What a CDGSH protein asks of a nanobody

One arginine on this target touches more of the starting binder than any other residue does. It is long and positively charged, and it sits beside a hydrophobic patch, so a binder has to satisfy a charge and bury greasy surface in the same small area. The target is a CDGSH iron-sulfur domain-containing protein from Actinomycetota, and the binder is a nanobody, which makes most of its contacts through three variable loops, CDR1, CDR2 and CDR3. Every structure and every outcome described here was computed, and none was measured in a laboratory.

Target sequence: MGVTSITPYRDGPLLVRGDFTLQDQDGNEIDPGRDTVALCRCGKSRMRPFCDGSHKLIGFRAPSGREGGRESPSGSAVPG
Starting nanobody: EVQLVESGGGLVQAGGSLRLSCVASGISDDDFFMAWYRQPPGNERDWVATIYDSYSRYADSVKGRFTVSRDNAKNTLYLQMNSLEPEDTATYYCWDILNGIWGQGTLVTVSS

Predicted complex (target, then binder):
Amino acid sequence: MGVTSITPYRDGPLLVRGDFTLQDQDGNEIDPGRDTVALCRCGKSRMRPFCDGSHKLIGFRAPSGREGGRESPSGSAVPG
Amino acid sequence: EVQLVESGGGLVQAGGSLRLSCVASGISDDDFFMAWYRQPPGNERDWVATIYDSYSRYADSVKGRFTVSRDNAKNTLYLQMNSLEPEDTATYYCWDILNGIWGQGTLVTVSS
Repeated sequence: MGVTSITPYRDGPLLVRGDFTLQDQDGNEIDPGRDTVALCRCGKSRMRPFCDGSHKLIGFRAPSGREGGRESPSGSAVPG
Repeated sequence: EVQLVESGGGLVQAGGSLRLSCVASGISDDDFFMAWYRQPPGNERDWVATIYDSYSRYADSVKGRFTVSRDNAKNTLYLQMNSLEPEDTATYYCWDILNGIWGQGTLVTVSS
């Protein structure tokens, strides 16, 4: 029974939990050294593909959900 | 609420060693994503090391001298600093990478 979740953290990495395999584009397994991993979304991590916190230092902005997809029906606060 | 408390700083002679601790509360074991930074007097905070359980990365200036580690049972991050140099003088901070939370810092002074 393997369930995998991937959660984009607001302004930060993709958090991957559950059963999954991480591999490079040639199919070689990458051992993250832990069960839950945080994958870089900002492109500036010194530990790519893993998050090292650089997103906070460079002011990276990205929604937790779809880009432009979550807006209150009443037109209240908009991400970004 | 996430709280980070650094300790273990002090005055040490060049060539000496010191071990810093960062006790984290309010973070589950599975969400423990931590790094060490330092702020030399009059300068901005600089990255020192990031731990990813069994995988870690270090700034070039500290490679081979500093070792970051974690006590899984205590949600505690450590920084072992060996062969200290006066240039390592700084306030050292632990940092919760995911939540962007800093500790209050612990001062390390390396005398020549």

The arginine is R34 of the target. In the starting model, CDR1 and CDR2 of the binder gather around it, while CDR3 reaches two other areas: target Y9, P13 and L15 on one side, and G53, K56 and L57 on the other. Residues are numbered in order along each chain. Each step below changes several binder residues at once and is compared with the parent sequence, the best design up to that point.

1. The first step changes D to L at position 30, F to D at 33 and I to Y at 97. In CDR1, D30 forms a salt bridge with target R17 and hydrogen bonds with R34 and T36, while F33 lies against L15, R34, T36, V37 and A38. In CDR3, I97 rests on D52 and G53. The trio is disfavored by the calculation, and the parent sequence stays. The model gives no reliable placement for the new side chains. F33D probably hurts, since it puts a charge against the hydrophobic L15, V37 and A38.

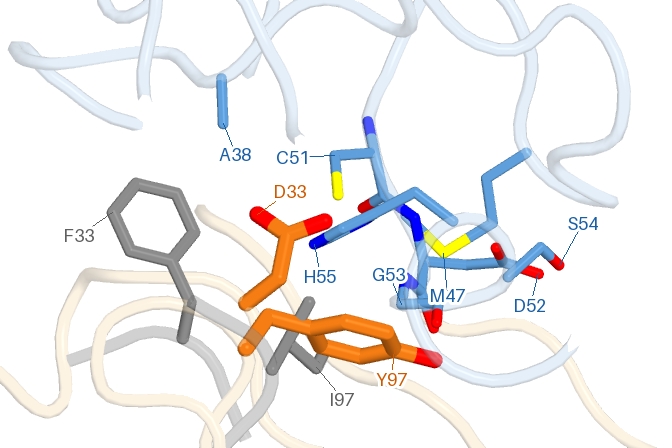
Binder changes F33D and I97Y laid onto the earlier design's pose, near target A38, M47, D52 and G53, with the old side chains gray, the new ones orange and the target's residues blue. The close-ups each come from a single predicted structure, whose polar contacts are dashed; the text follows the consensus of the predictions, so the two can differ.

2. Next come D to S at position 31, D to N at 53 and G to L at 100. Binder D31 forms a salt bridge with target R17, D53 in CDR2 forms one with R34, and G100 in CDR3 makes slight contact with K56. The new sequence ranks worse, so none of the three is kept. Its contacts cannot be read with confidence. Two of the changes remove negative charges that face target arginines, which is a likely cost.

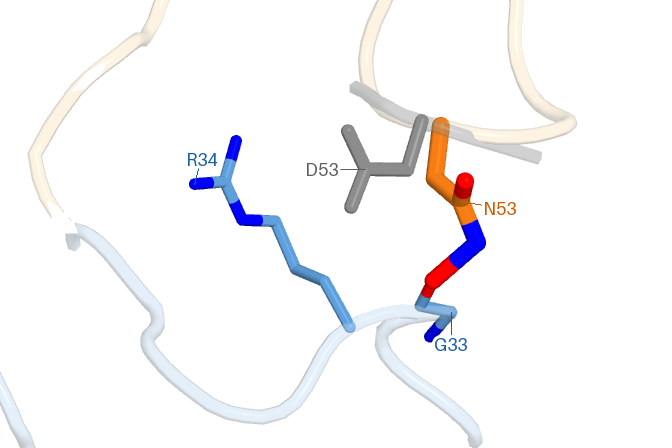
Binder change D53N beside target G33 and R34.

3. This step combines D to S at position 30, Y to W at 52, S to L at 54 and L to F at 98. D30 has the R17, R34 and T36 contacts already described. Y52 touches P32, R34, M47 and F50 of the target, and its side chain hydrogen-bonds to the backbone of A38. S54 grazes G33, and L98 sits against Y9, P13 and L15. The result is inferior by the score, and the parent sequence is unchanged. No dependable set of new contacts emerges. Phenylalanine is bulkier than leucine and may fit less well at position 98, but the four changes cannot be separated.

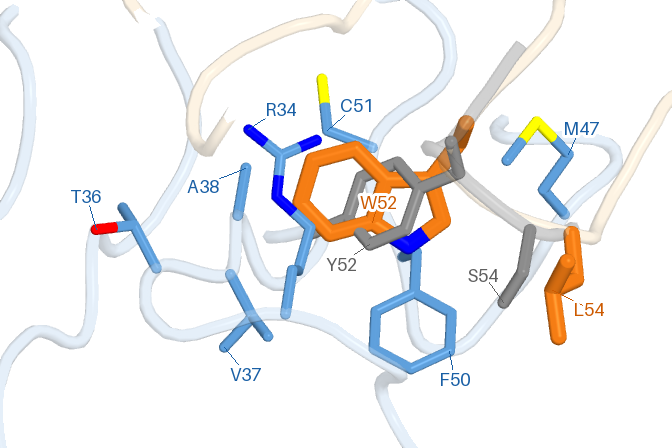
Binder changes Y52W and S54L near target R34, A38, M47 and F50.

4. Here the changes are D to N at position 30, F to Y at 33 and S to T at 54. All three are modest in size. They affect the charged contact with R17, the aromatic contact with L15, V37 and A38, and the light touch on G33. The calculation predicts a loss, and the parent sequence carries on. The modelled interface is too uncertain to show what replaced the old contacts. One plausible factor is F33Y, which brings a polar hydroxyl to a largely hydrophobic patch.

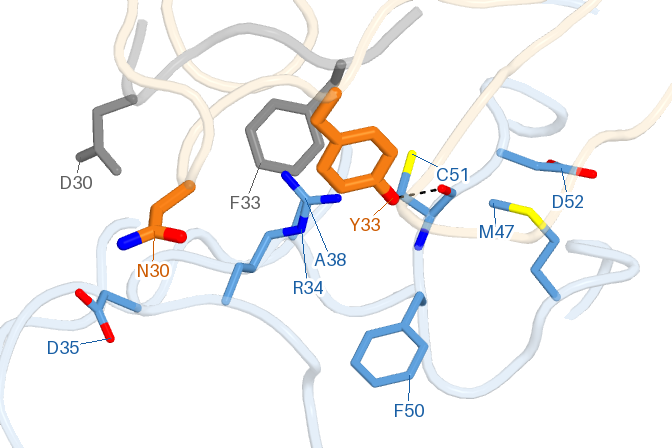
Binder changes F33Y and D30N near target R34, A38, M47 and F50.

5. Four changes come together: D to A at position 30, F to L at 33, L to F at 98 and N to L at 99. The first three residues hold the contacts described above, while N99 in CDR3 has no steady contact with the target. This combination is predicted to destabilize the complex, and it is set aside. The new side chains have no trustworthy position. F33L may contribute, because leucine is smaller than phenylalanine and lacks its aromatic ring.

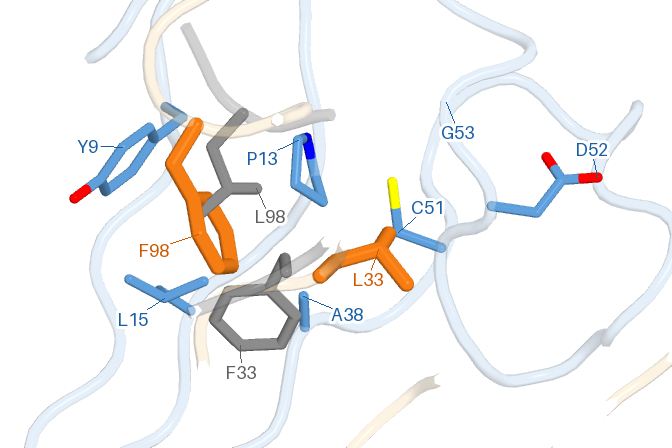
Binder changes L98F and F33L laid onto the earlier design's pose, near target Y9, P13, L15 and A38.

6. Now F becomes W at position 33, T becomes M at 50, Y becomes W at 52 and D becomes A at 53. T50 touches target M47, and the other three surround R34, with F33 and Y52 also reaching other residues nearby. The set ranks worse, and the parent sequence stays as it was. Once more the new contacts are not clear enough to interpret. Tryptophan may simply be too large for the space that F33 fills, though D53A also removes a charge that pairs with R34.

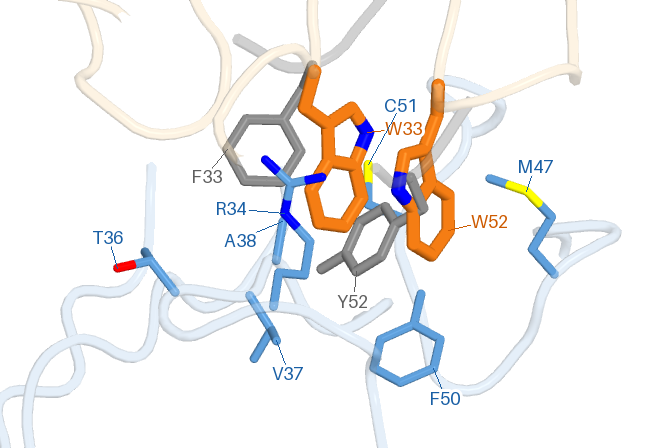
Binder changes F33W and Y52W near target R34, V37, A38, M47 and F50.

7. This step makes F to I at position 32, M to L at 34, Y to F at 55 and N to D at 99. The backbone of F32 hydrogen-bonds to target R34, M34 and N99 have no steady contact, and Y55 brushes P32 and F50. The combination is superior by the score, so all four changes join the parent sequence. I32 keeps the backbone hydrogen bond, F55 now rests against P32, G33 and F50, and D99 both touches and hydrogen-bonds with Y9. Binder D30 loses its salt bridge with R17 and its hydrogen bond to T36. The new contacts at 55 and 99 plausibly help, but no single change can be credited.

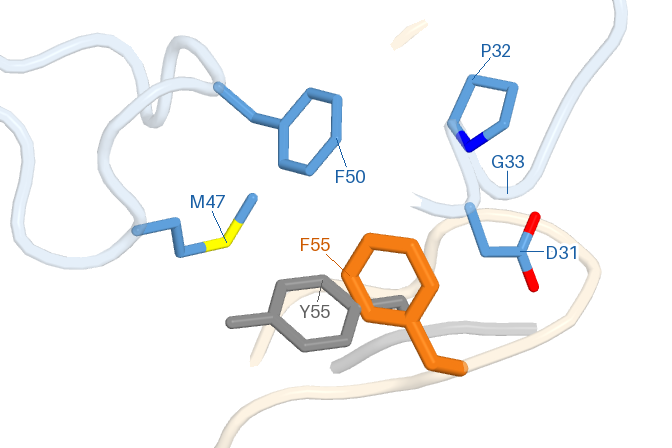
Binder change Y55F near target P32, G33 and F50.

8. Working from that sequence, the next step changes F to L at position 33, F to S at 55, R to M at 57 and G to R at 100. F33 still covers R34, T36, V37 and A38, F55 has its contacts with P32, G33 and F50, R57 touches M47, and G100 lies near K56. The calculation strongly disfavors the set, and the parent sequence holds. Its interface is not resolved well enough to describe. F55S is one likely problem, because it puts a small polar side chain where an aromatic ring met P32 and F50.

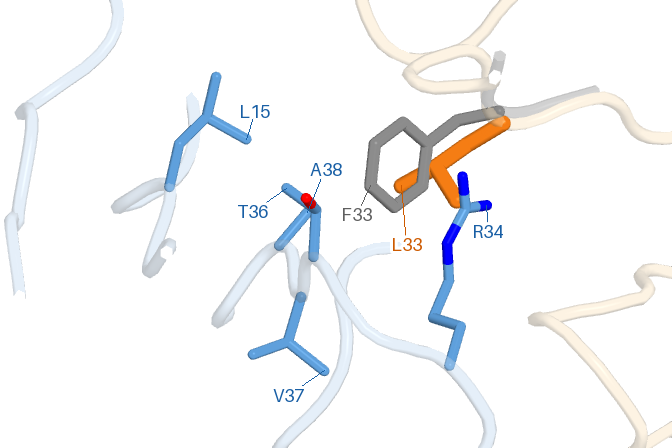
Binder change F33L laid onto the earlier design's pose, near target L15, R34, V37 and A38.

9. I to F at position 32, F to L at 33, S to T at 54 and D to G at 99 are tried together. I32 offers its backbone to R34, and F33 covers the hydrophobic patch. Binder S54 now hydrogen-bonds with target D31 and, backbone to backbone, with G33. D99 bonds with Y9. The outcome is a large predicted loss, and none of these changes goes forward. The model does not say where the new residues settle. Glycine has no side chain with which to replace D99's contact with Y9, which may be part of the cost.

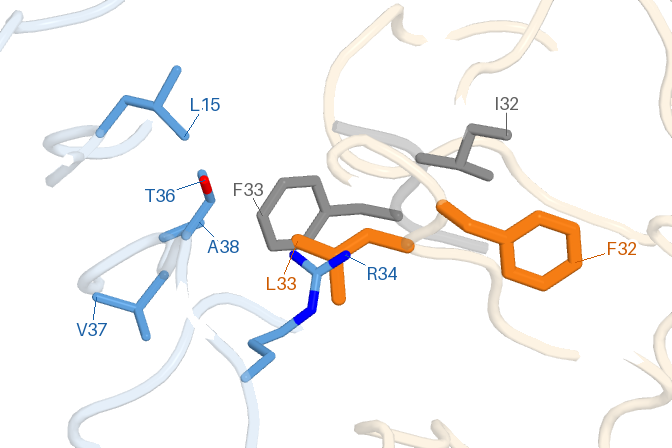
Binder changes F33L and I32F near target L15, R34, T36, V37 and A38.

10. The changes here are D to T at position 31, W to H at 95, D to I at 99 and G to Y at 100. D31 pairs with target R17, W95 lies across G53, K56 and L57, D99 contacts Y9, and G100 is close to K56. The new version ranks far worse, leaving the parent sequence in place. No replacement contacts can be stated with confidence. Histidine is smaller and more polar than tryptophan, so W95H probably gives up hydrophobic contact with L57.

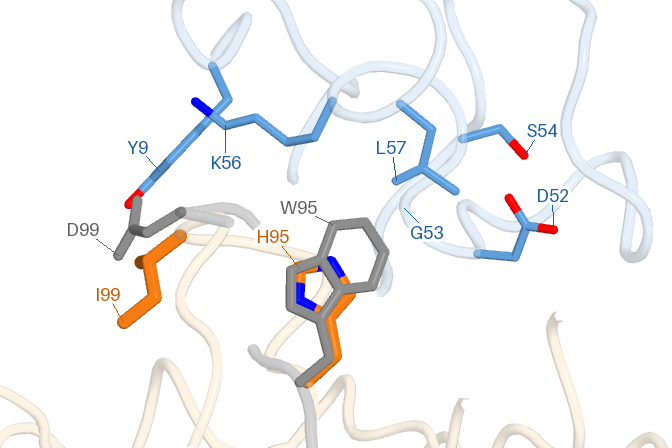
Binder changes W95H and D99I laid onto the earlier design's pose, near target Y9, G53, K56 and L57.

11. Two prolines arrive in CDR2, with Y to P at position 52 and S to P at 56, alongside D to Q at position 30. In the current model D30 keeps only its backbone hydrogen bond to R34. Y52 touches G33, R34, M47 and F50, and its side chain bonds to the backbone of C51. S56 has no steady contact. The trio is strongly favored by the calculation, and all three changes enter the parent sequence. Yet Q30 and P56 show no steady contact, and P52 keeps only M47 and F50. Binder D53 shifts from R34 to P32 and F50. These contacts do not explain so large a predicted gain, and the three changes were never tested apart.

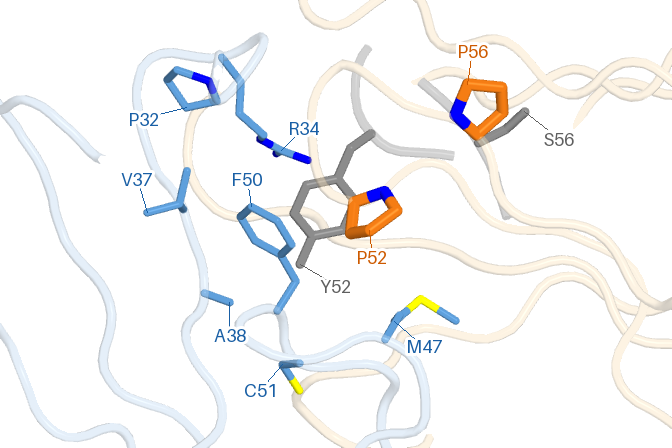
Binder changes Y52P and S56P near target P32, R34, M47, F50 and C51.

12. Q returns to D at position 30, I goes to F at 32, P to F at 52 and S to T at 54. Q30 has no steady contact, I32 holds R34 through its backbone, P52 meets M47 and F50, and the side chain of binder S54 bonds to the backbone of target D31. Together the changes are predicted to destabilize the complex severely, and the parent sequence remains. The fate of the individual contacts is unclear, and nothing here singles out one change as the cause.

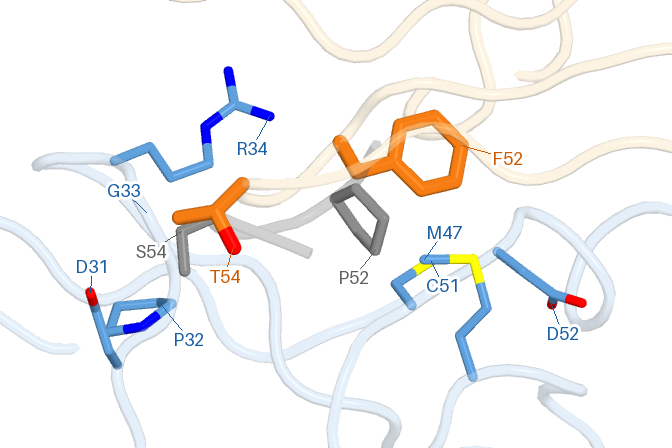
Binder changes P52F and S54T near target D31, P32, G33, R34 and M47.

13. This time F becomes L at position 33, S becomes T at 54, R becomes Y at 57 and L becomes D at 98. The first three have their contacts with the R34 patch, target D31 and M47. L98 lies against Y9, P13 and L15, and its backbone now hydrogen-bonds to H55. The set is far inferior by the score and is dropped. The new arrangement cannot be read reliably. L98D is a probable contributor, since it places a charge against the hydrophobic P13 and L15.

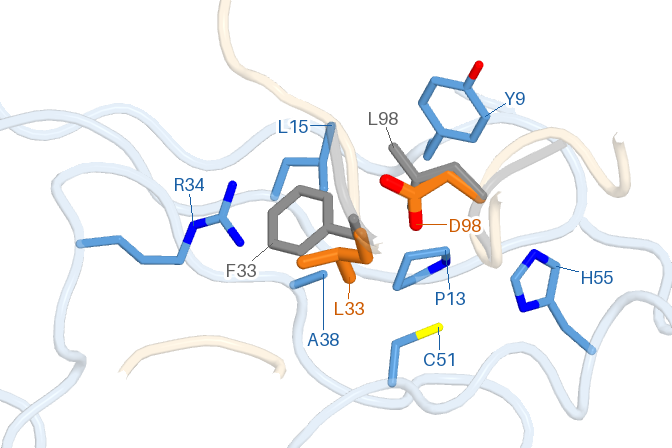
Binder changes L98D and F33L laid onto the earlier design's pose, near target Y9, P13, L15 and H55.

14. Q to Y at position 30 and F to Y at 33 add two tyrosines to CDR1, and G to S at 100 adds a small polar side chain in CDR3. Q30 has no steady contact to lose, F33 covers R34, T36, V37 and A38, and G100 sits near K56. The calculation predicts a large loss, so the parent sequence is kept. The new contacts stay unresolved. As before, the extra hydroxyl of F33Y is a reasonable suspect beside V37 and A38.

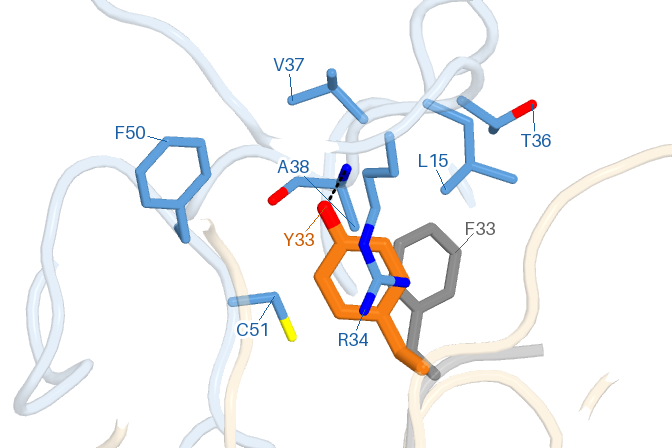
Binder change F33Y near target L15, R34, T36, V37 and A38.

15. Q to D at position 30, I to F at 32, P to Y at 52 and D to N at 99 bring back or echo earlier residues. The residues they replace have the contacts given above, including D99's bond with Y9. This version ranks far worse and is not adopted. Here the contacts can be read. D30 regains its salt bridge with R17 and its hydrogen bonds with R34 and T36, and F32 keeps the backbone bond to R34. Y52 touches R34, M47 and F50 and bonds to the backbone of A38 and C51. Against that, N99 loses Y9, and binder D53 loses P32 and F50. The lost contacts may matter, but the list alone does not account for the size of the drop.

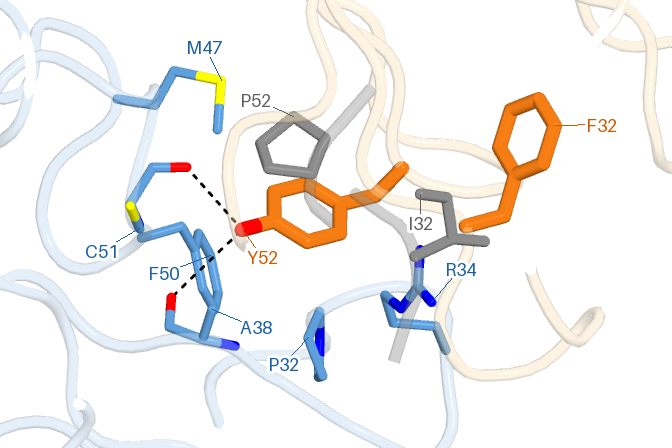
Binder changes P52Y and I32F near target R34, A38, M47, F50 and C51.

16. Next are D to A at position 31, P to V at 52, L to F at 98 and D to S at 99. They touch the salt bridge with R17, the contact with M47 and F50, the fit against P13 and L15, and the bond with Y9. The result is strongly disfavored, and the parent sequence stands. The model offers no firm view of the altered interface. Alanine cannot carry the charge that D31 presents to R17, which is a likely part of the loss.

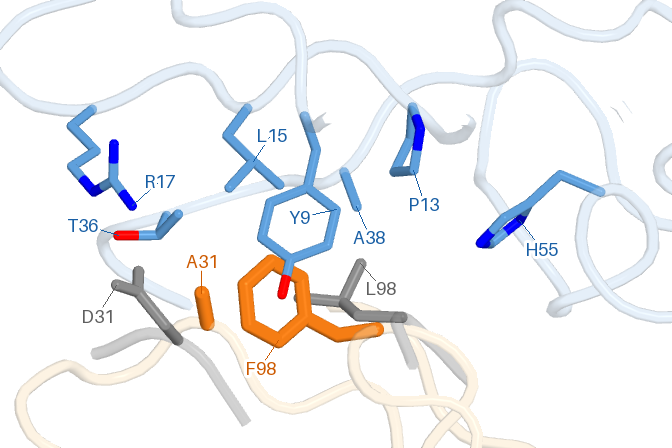
Binder changes L98F and D31A laid onto the earlier design's pose, near target Y9, P13, L15 and R17.

17. The changes are D to L at position 31, P to W at 52 and D to N at 53. D31 pairs with target R17, P52 meets M47 and F50, and D53 rests against P32 and F50. The trio brings a large predicted loss, and nothing is carried forward. Its new contacts are too uncertain to list. D31L again removes the negative charge facing R17, a plausible cost, although the other two changes may share it.

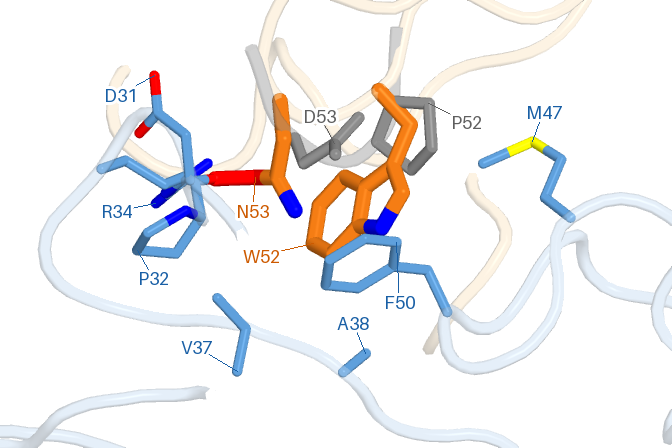
Binder changes P52W and D53N near target P32, R34, M47 and F50.

The best design is therefore the parent sequence from step 11. It differs from the start by D30Q, F32I, M34L, Y52P, Y55F, S56P and N99D, and it ranks far better by the calculation, with moderate confidence in its modelled interface.

Final nanobody: EVQLVESGGGLVQAGGSLRLSCVASGISDQDIFLAWYRQPPGNERDWVATIPDSFPRYADSVKGRFTVSRDNAKNTLYLQMNSLEPEDTATYYCWDILDGIWGQGTLVTVSS

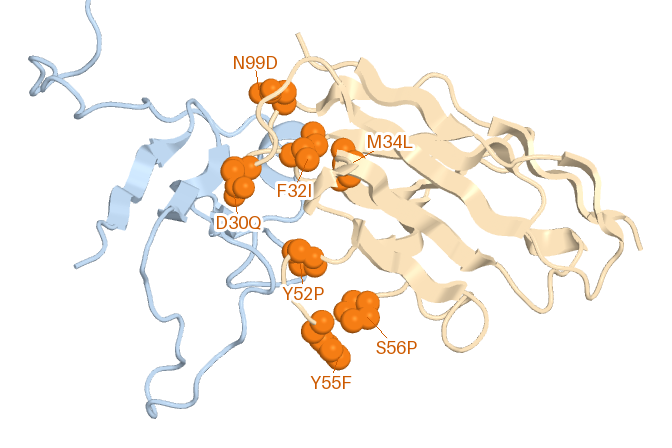
The whole final complex, with the target in pale blue, the binder in pale orange and the side chains that differ from the start as orange spheres.

What does this target want from a binder? The predictions favor a phenylalanine at position 33, set against target R34, T36, V37 and A38. Leucine, tyrosine, tryptophan and aspartate all appeared there in sets that ranked worse. They also favor a negative charge at position 31 to pair with R17, since serine, threonine, alanine and leucine all came with losses. None of these replacements was tried alone, so the pattern is suggestive and not proven.

In CDR3, the predictions favor leucine at 98 against Y9, P13 and L15, where both a bulkier phenylalanine and a charged aspartate came with losses. Aspartate at 99 is the favored partner for Y9, and glycine, isoleucine, asparagine and serine all did worse in combination. Tryptophan at 95 and isoleucine at 97 cover the area around G53, and each was challenged only once. G100 is best left alone on this evidence.

CDR2 calls for more caution. Proline at 52 and phenylalanine at 55 belong to the best design, and D53 never gave way to a better residue. At position 52, tyrosine makes more contacts than proline, yet the version that restored it ranked far worse. Position 30 is similar: glutamine, with no steady contact, is part of the best design, while aspartate with its salt bridge restored was not enough to rescue step 15. More contacts do not guarantee a better prediction.

For a next design, the predictions favor keeping F33, D31, L98 and D99, and avoiding charge or extra polarity against the hydrophobic patches. One open question is binder R70, which bonds to the backbone of G33 but also places its positive charge close to that of R34. It was never changed, and testing single changes there and at positions 30, 52 and 56 would show more clearly where the predicted gain comes from.